Residue changes in a nanobody against primosomal protein I

The target is primosomal protein I from Klebsiella pneumoniae, and the binder is a nanobody, numbered here sequentially along the chain shown.

Target sequence: MARIRTVKPEFWTDEKVVECSIPARLLFIGLFNFANDMGCLERSPKRLKMQIFPADALDCEPLIQELITHGLLIEYSVNDVCYLQIKGFP

Starting nanobody: QVQLVESGGGLVQAGGSLRLSCAASGFTISSENNYWYRQAPGKEREWVAAIYRRSGKTEYADSVKGRFTISRDNAKNTVYLQMNSLKPEDTAVYYCYVVSLIQYWGQGTQVTVSA

Backbone model:
């Protein structure tokens, strides 16, 4: 279920965030609205594309991978379903 | 205009080595993170390696760790993937990838590893 969420001012200068591409930063902010209260969501690049970038020719898979490699998302599996956890989620 | 052109693919026996090149134009490779992806027939495209613009740090998919090395030559504006101890499972089209405001993919280079 989508939630109204806030972005802390420190986000914009976070060392990990500034290393990401601008589309990846936008995706990350968008994830705040669709994560549960524990900061977790299903790893579904196609659904995230439709929810966050419905009118853009973007591929979310490499953007998600970017966020994982920079340490902003943690990837994990439960019963063969892949999930994402937002690191440092309030 | 941003362009990425991969080269260096080919047929190699298992246990062999190849070096892929990604020649970039229209931007400076050191100002963006650079990535290698690969896609085997009938499979989803998968991330292989990254080299980060700011730190120069490299990261690798678990399936290639210890066998592949990503590097760059800023003077030649070129990113490399050194692939050692190749396995038939490494058979794929290899793509270089960069993103600034727009996502850019090369056309890919075929790597075929025979038993």
């Amino acid at each position: 279920m989508a939630r109204i969420r806030t972005v802390k001012p420190e986000f914009w200068t976070d060392e990990k965030v500034v290393e990401c591409s601008i589309p990846a930063r936008l995706l990350f902010i968008g994830l705040f609205n669709f994560a549960n209260d524990m900061g977790c969501l299903e790893r579904s690049p196609k659904r995230l594309k439709m929810q966050i970038f419905p009118a853009d020719a973007l591929d979310c898979e490499p953007l998600i991978q970017e966020l994982i490699t920079h340490g902003l998302l943690i990837e994990y599996s439960v019963n063969d379903v892949c999930y994402l956890q937002i690191k440092g989620f309030p | 205009q941003v362009q990425l052109v991969e080269s260096g693919g080919g047929l190699v026996q298992a246990g062999g080595s190849l070096r892929l090149s990604c020649a970039a134009s229209g931007f400076t490779i050191s100002s963006e993170n650079n990535y290698w992806y690969r896609q085997a027939p009938g499979k989803e495209r998968e991330w292989v390696a990254a080299i980060y613009r700011r730190s120069g740090k490299t990261e690798y998919a678990d399936s290639v760790k210890g066998r592949f090395t990503i590097s760059r030559d800023n003077a030649k504006n070129t990113v490399y993937l050194q692939m050692n101890s190749l396995k038939p499972e490494d058979t794929a089209v290899y793509y270089c990838y960069v993103v600034s405001l727009i996502q850019y993919w090369g056309q890919g280079t075929q790597v075929t590893v025979s038993a």

All structures and binding outcomes described here were computed with a model that scores the interface; none was measured, and whether any of these designs really binds is unknown.

The first mutant, R54S/Y97F, alters CDR2 and CDR3 of the starting nanobody. For binding to the target, R54S/Y97F is predicted to be strongly harmful, so the starting sequence remains the working design. R54 makes only slight contact with the target's E19, whereas S54 hydrogen-bonds to it. Y97 rests on the target's P62, and F97 does the same without the tyrosine's hydroxyl. These contacts do not explain the large loss, and the two changes cannot be separated.

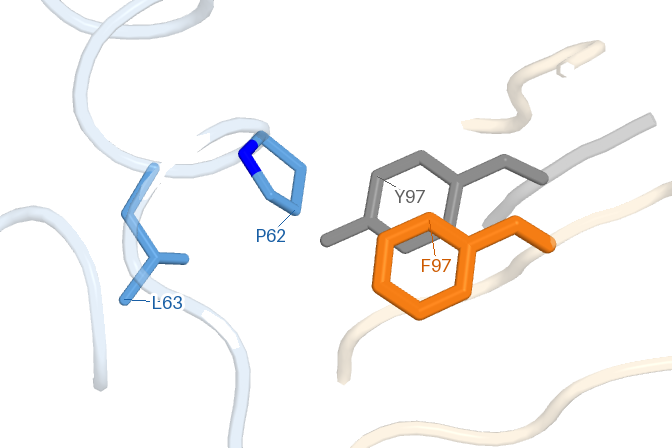
Close-up of Y97F in the binder, with the old side chain in gray, the new one in orange and the target's P62 and L63 in blue. In every panel, a dashed line is a polar contact in that particular model; the description keeps to bonds found in a majority of the models.

The mutant N33R/Y52T/V99N/L101W changes all three CDRs. Binding verdict, N33R/Y52T/V99N/L101W in the binder: predicted to be much worsened, and the working design is unchanged. In that design, N33 hydrogen-bonds to the backbone of the target's E19 and to H70, Y52 bonds to the backbone of T69 and lies on H70, V99 sits against S21 and P23, and L101 covers I22. The model cannot place the mutant with confidence, so its new contacts cannot be read. One plausible factor is that V99N puts a polar group where a greasy one met proline.

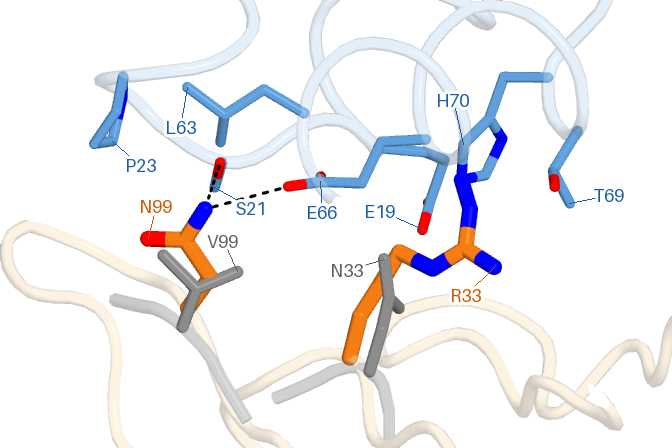
Close-up of N33R and V99N in the binder, with the target's E19, S21, P23, L63, E66, T69 and H70.

V99W tests a single position in CDR3. Basically, V99W pushes predicted binding sharply downward, and it is not carried forward. Valine at this position touches the target's S21 and P23; with tryptophan, the model no longer finds a reliable arrangement. Since tryptophan is also hydrophobic, its much greater size is the likelier problem. Here the loss belongs to one change alone.

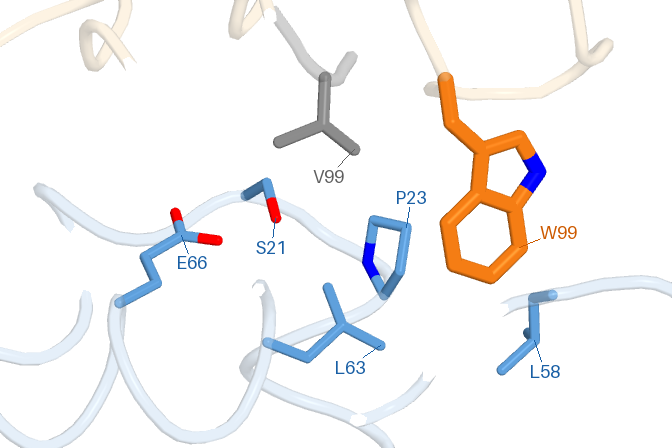
Close-up of V99W in the binder, with the target's S21, P23, L58, L63 and E66.

Y35W is another single change, this time in CDR1. For binding to the target, Y35W is predicted to be beneficial, and it becomes part of the working design. Y35 only grazes the target's E66 and H70, while W35 lies firmly against E66 and T69. The larger aromatic surface of tryptophan probably accounts for the gain.

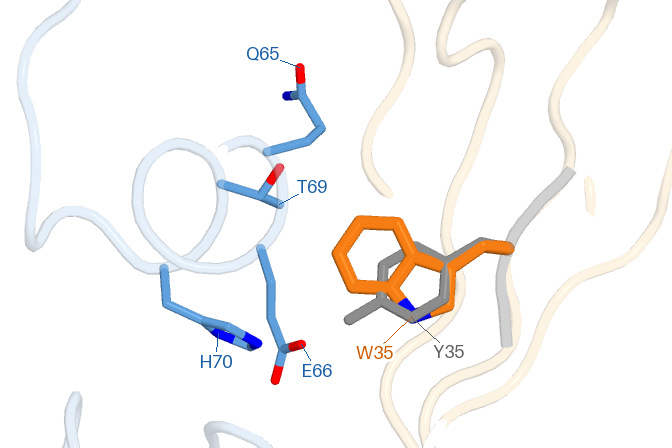
Close-up of Y35W in the binder, with the target's Q65, E66, T69 and H70.

N33Y/R54H pairs a CDR1 change with one in CDR2. Binding verdict, N33Y/R54H in the binder: predicted to be worsened, so W35 stays with N33 and R54. Y33 keeps the bonds to the backbone of the target's E19 and to H70, adds one to the backbone of C20, and touches all three residues. R54, which forms a salt bridge with E19 in the working design, gives way to a histidine that rests on E19 and bonds to the backbone of V18. Nearby, Y52 gains contact with E19, but R53 loses its bond to the V18 backbone. More contacts do not bring better predicted binding here; the bulk of Y33 may strain the fit, though the pair leaves this unproven.

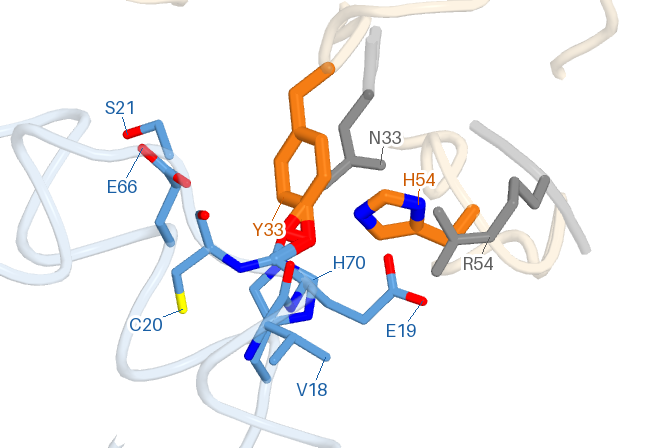
Close-up of N33Y and R54H in the binder, with the target's V18, E19, C20, S21, E66 and H70.

W35Y/V99N/L101Y/Q103R reverses the CDR1 tryptophan and changes three residues of CDR3. Basically, W35Y/V99N/L101Y/Q103R pushes predicted binding far downward, and the working design stands. Before the changes, W35 covers the target's E66 and T69, V99 meets S21 and P23, L101 meets I22, and Q103 lies on L58 and D59 while bonding to the D59 backbone. Afterwards no trustworthy placement emerges. Polar N99 is again poorly matched to P23, which may contribute, but the four changes cannot be told apart.

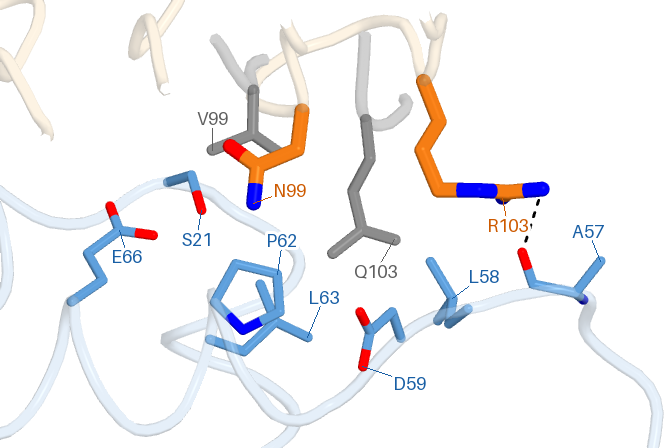
Close-up of Q103R and V99N in the binder, with the target's S21, A57, L58, D59, P62, L63 and E66.

Y52L/R54I replaces two CDR2 residues with aliphatic ones. For binding to the target, Y52L/R54I is predicted to be beneficial, and both changes enter the working design. Y52 gives up its bond to the backbone of the target's T69, but L52 still lies on H70 and now also on E19. At position 54 the salt bridge with E19 disappears; I54 instead rests on V18 and E19, and its own backbone bonds to E19. S55 gains bonds to E19 through both its backbone and its side chain. These new contacts seemingly outweigh the lost ones, although the share of each change is unknown.

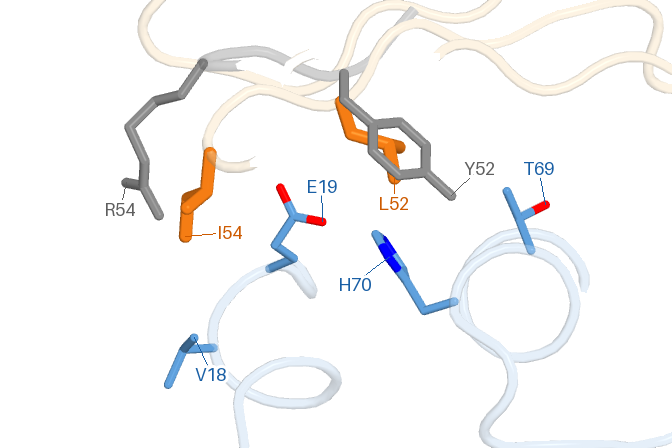
Close-up of Y52L and R54I in the binder, with the target's V18, E19, T69 and H70.

R53K is a conservative change in CDR2. Binding verdict, R53K in the binder: predicted to hold steady, so the working design keeps R53. Arginine bonds to the backbone of the target's V18; lysine gives up that bond and lies against E19 instead. Both place a positive charge near the target's R25, an unfavorable pairing that the change does not relieve. The shared charge probably explains why so little shifts.

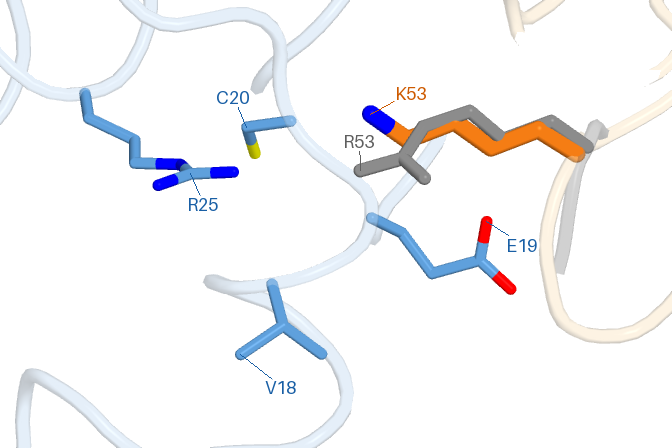
Close-up of R53K in the binder, with the target's V18, E19, C20 and R25.

W35F/Y97F trims an aromatic residue in CDR1 and another in CDR3. Basically, W35F/Y97F pushes predicted binding downward, and neither change is kept. F35 still touches the target's E66 but loses T69, while F97 stays on P62 as the tyrosine did. N33 gains a bond to E66, and R53 gains one to the E19 backbone, yet these do not make up the difference. Phenylalanine's smaller surface at position 35 is a reasonable suspect, with Y97F a possible partner in the loss.

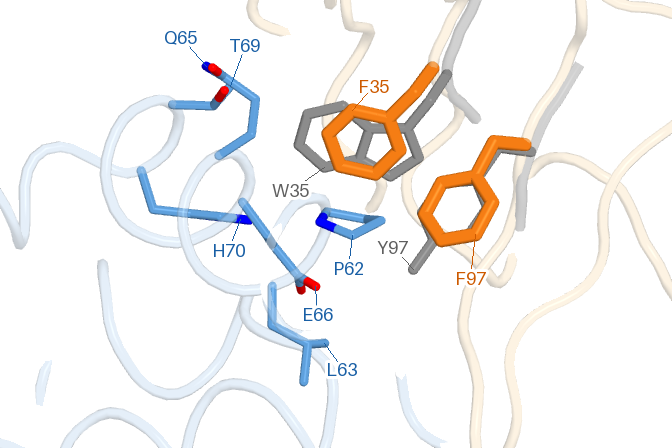
Close-up of W35F and Y97F in the binder, with the target's P62, L63, Q65, E66, T69 and H70.

I29V/R53K joins a CDR1 change to the lysine already tried alone. For binding to the target, I29V/R53K is predicted to be inconsequential, and the working design remains as it was. Neither I29 nor V29 holds a steady contact with the target, and both are small aliphatic residues. K53 again exchanges the bond to the V18 backbone for contact with E19, still near R25. A mild change away from the interface would be expected to matter little.

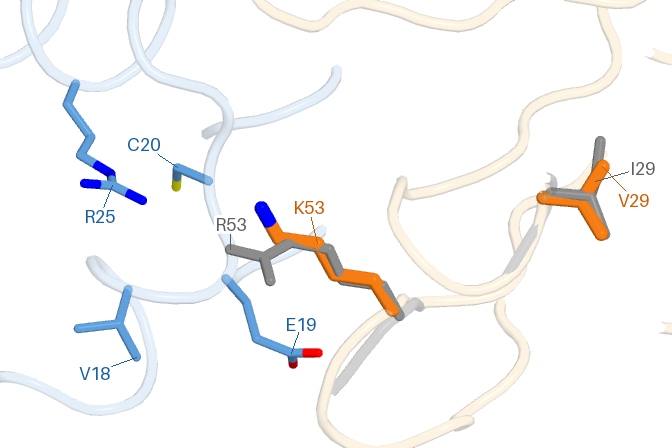
Close-up of R53K and I29V in the binder, with the target's V18, E19, C20 and R25.

I54N/S55R/E59Y/V99Y places three changes in CDR2 and one in CDR3. Binding verdict, I54N/S55R/E59Y/V99Y in the binder: predicted to be much worsened, and none is carried forward. N54 loses I54's contacts with the target's V18 and E19, and R55 loses both of S55's bonds to E19. Y59 still lies on T69, as E59 did. Y99 likewise keeps S21 and P23, but its neighbor L101 loses I22, perhaps because the larger tyrosine disturbs the loop. The damage cannot be assigned to one change.

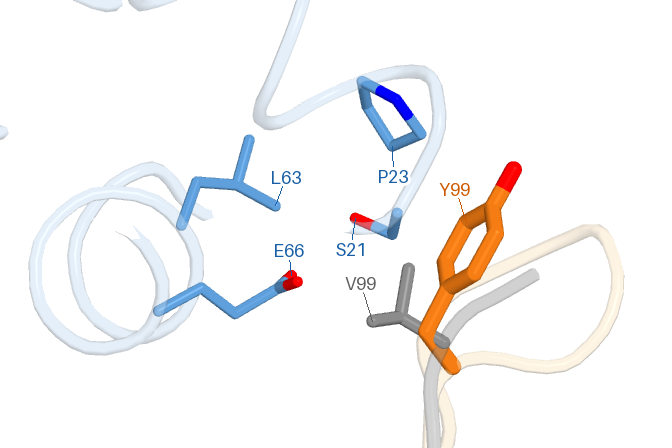
Close-up of V99Y in the binder, with the target's S21, P23, L63 and E66.

W35Y/I54R/S55T/I102R spans all three CDRs. Basically, W35Y/I54R/S55T/I102R pushes predicted binding downward, so the working design is retained. Y35 returns to a glancing touch on the target's E66 and H70. R54 restores the salt bridge with E19, but T55 loses both of S55's bonds to that residue, and L52 loses its contact there as well. Position 102 has no steady target contact before or after. The reduced aromatic surface at position 35 may contribute, in keeping with the gain from Y35W alone.

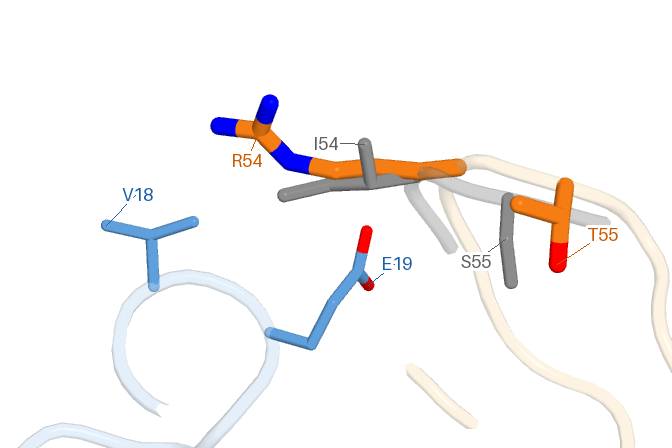
Close-up of I54R and S55T in the binder, with the target's V18 and E19.

L52I/R53E/S55I/S100W changes three CDR2 residues and one in CDR3. For binding to the target, L52I/R53E/S55I/S100W is predicted to be very harmful, and the working design does not change. There, L52 lies on the target's E19 and H70, R53 bonds to the V18 backbone, S55 bonds to E19, and S100 lightly brushes S21, I22 and P23. The mutant has no dependable modelled placement, so its contacts remain unknown. Replacing small S100 with bulky tryptophan could crowd the interface, but nothing here isolates that effect.

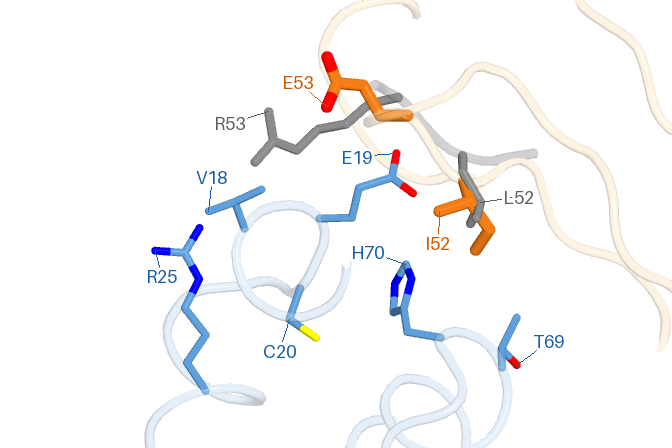
Close-up of R53E and L52I in the binder, laid onto the earlier design's pose, with the target's V18, E19, C20, R25, T69 and H70.

N33D/R53K/I54R/I102V again touches all three CDRs. Binding verdict, N33D/R53K/I54R/I102V in the binder: predicted to be improved, and all four changes join the working design. D33 keeps the bond to the target's H70 but loses the one to the E19 backbone and brings a negative charge near E66. K53 now bonds to the E19 backbone, and R54 lies on E19 and forms a salt bridge with it. W35 gains contact with Q65. Against this, S55 loses both bonds to E19, and L52 no longer touches it. V102, like I102, has no steady contact. Opposite charges at R54 and E19 may help, but the contacts do not settle why the group gains, and no single change can take the credit.

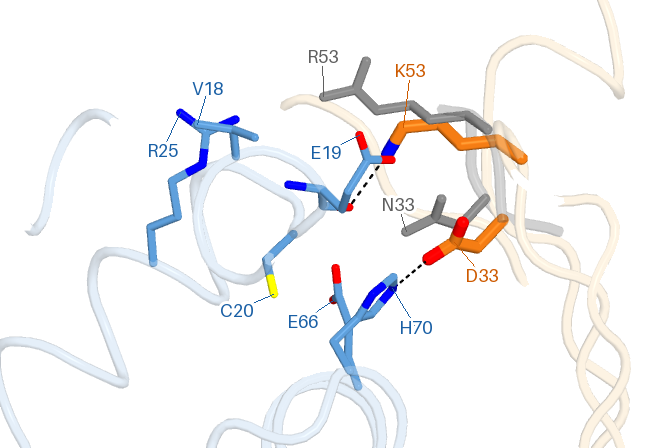
Close-up of N33D and R53K in the binder, with the target's V18, E19, C20, R25, E66 and H70.

W35L/V99Y changes one residue in CDR1 and one in CDR3. Basically, W35L/V99Y pushes predicted binding steeply downward, and the working design is kept. L35 holds on to the target's Q65 but loses E66 and T69, perhaps because it lacks tryptophan's broad aromatic face. Y99 keeps S21 and P23, while L101 again loses I22. Y37 gains a bond to and contact with E61, and K53 gains contact with E19, without rescuing the prediction.

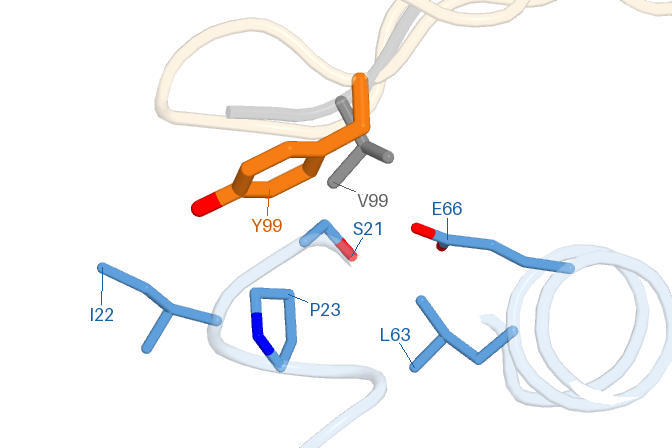
Close-up of V99Y in the binder, with the target's S21, I22, P23, L63 and E66.

Q103Y is a single change in CDR3. For binding to the target, Q103Y is predicted to be severely harmful, and glutamine stays. Q103 lies against the target's L58 and D59 and bonds to the D59 backbone. With tyrosine the model gives no reliable placement, so the fate of these contacts is unclear. The bulkier ring may not fit where glutamine does.

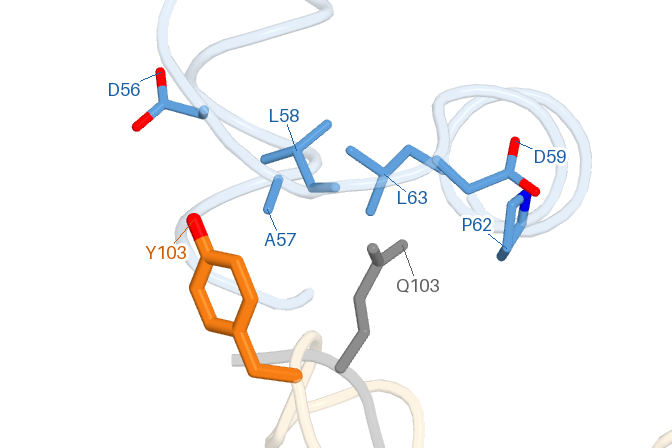
Close-up of Q103Y in the binder, with the target's D56, A57, L58, D59, P62 and L63.

The best design overall is therefore the one set by N33D/R53K/I54R/I102V, on top of the earlier Y35W and Y52L. Position 54 has returned to its original arginine. The model ranks this design far above the starting nanobody.

Final nanobody: QVQLVESGGGLVQAGGSLRLSCAASGFTISSEDNWWYRQAPGKEREWVAAILKRSGKTEYADSVKGRFTISRDNAKNTVYLQMNSLKPEDTAVYYCYVVSLVQYWGQGTQVTVSA

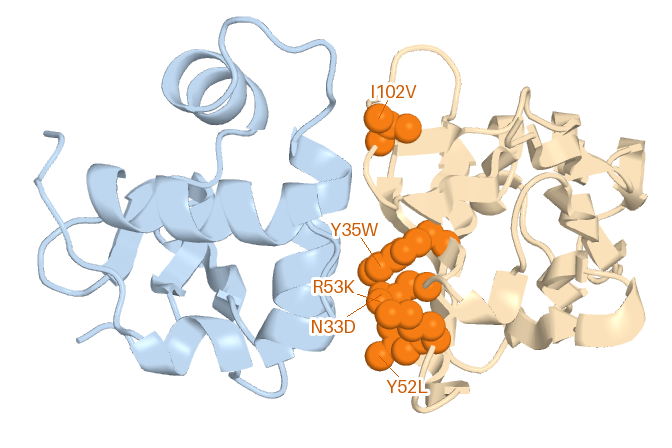
The whole final complex, with the target in pale blue, the binder in pale orange and the side chains that differ from the start as orange spheres.

For this target, the predictions favor a broad aromatic residue at binder position 35, where W35 lies along the target's Q65, E66 and T69. Tryptophan wins there alone, and every mutant that replaces it with tyrosine, phenylalanine or leucine does worse, though always alongside other changes. Position 99 favors a compact hydrophobic side chain against S21 and P23: tryptophan fails alone, and asparagine and tyrosine appear only in losing groups. Position 103 favors glutamine beside L58 and D59; tyrosine fails alone, and arginine fails in company. L101 over I22 and Y97 on P62 also look worth keeping, but their replacements were never tested alone.

Around E19, the advice is looser. Position 53 tolerates arginine or lysine, while glutamate appears only in a failed group. Position 54 works as isoleucine or arginine in different settings, so neither a greasy contact nor a salt bridge is strictly required. Leucine at 52 and a small polar residue at 33, asparagine or aspartate, suit the favored designs, with their separate effects unresolved. What the predictions most clearly advise against is bulk at positions 99 and 103, and judging a change by its number of contacts alone.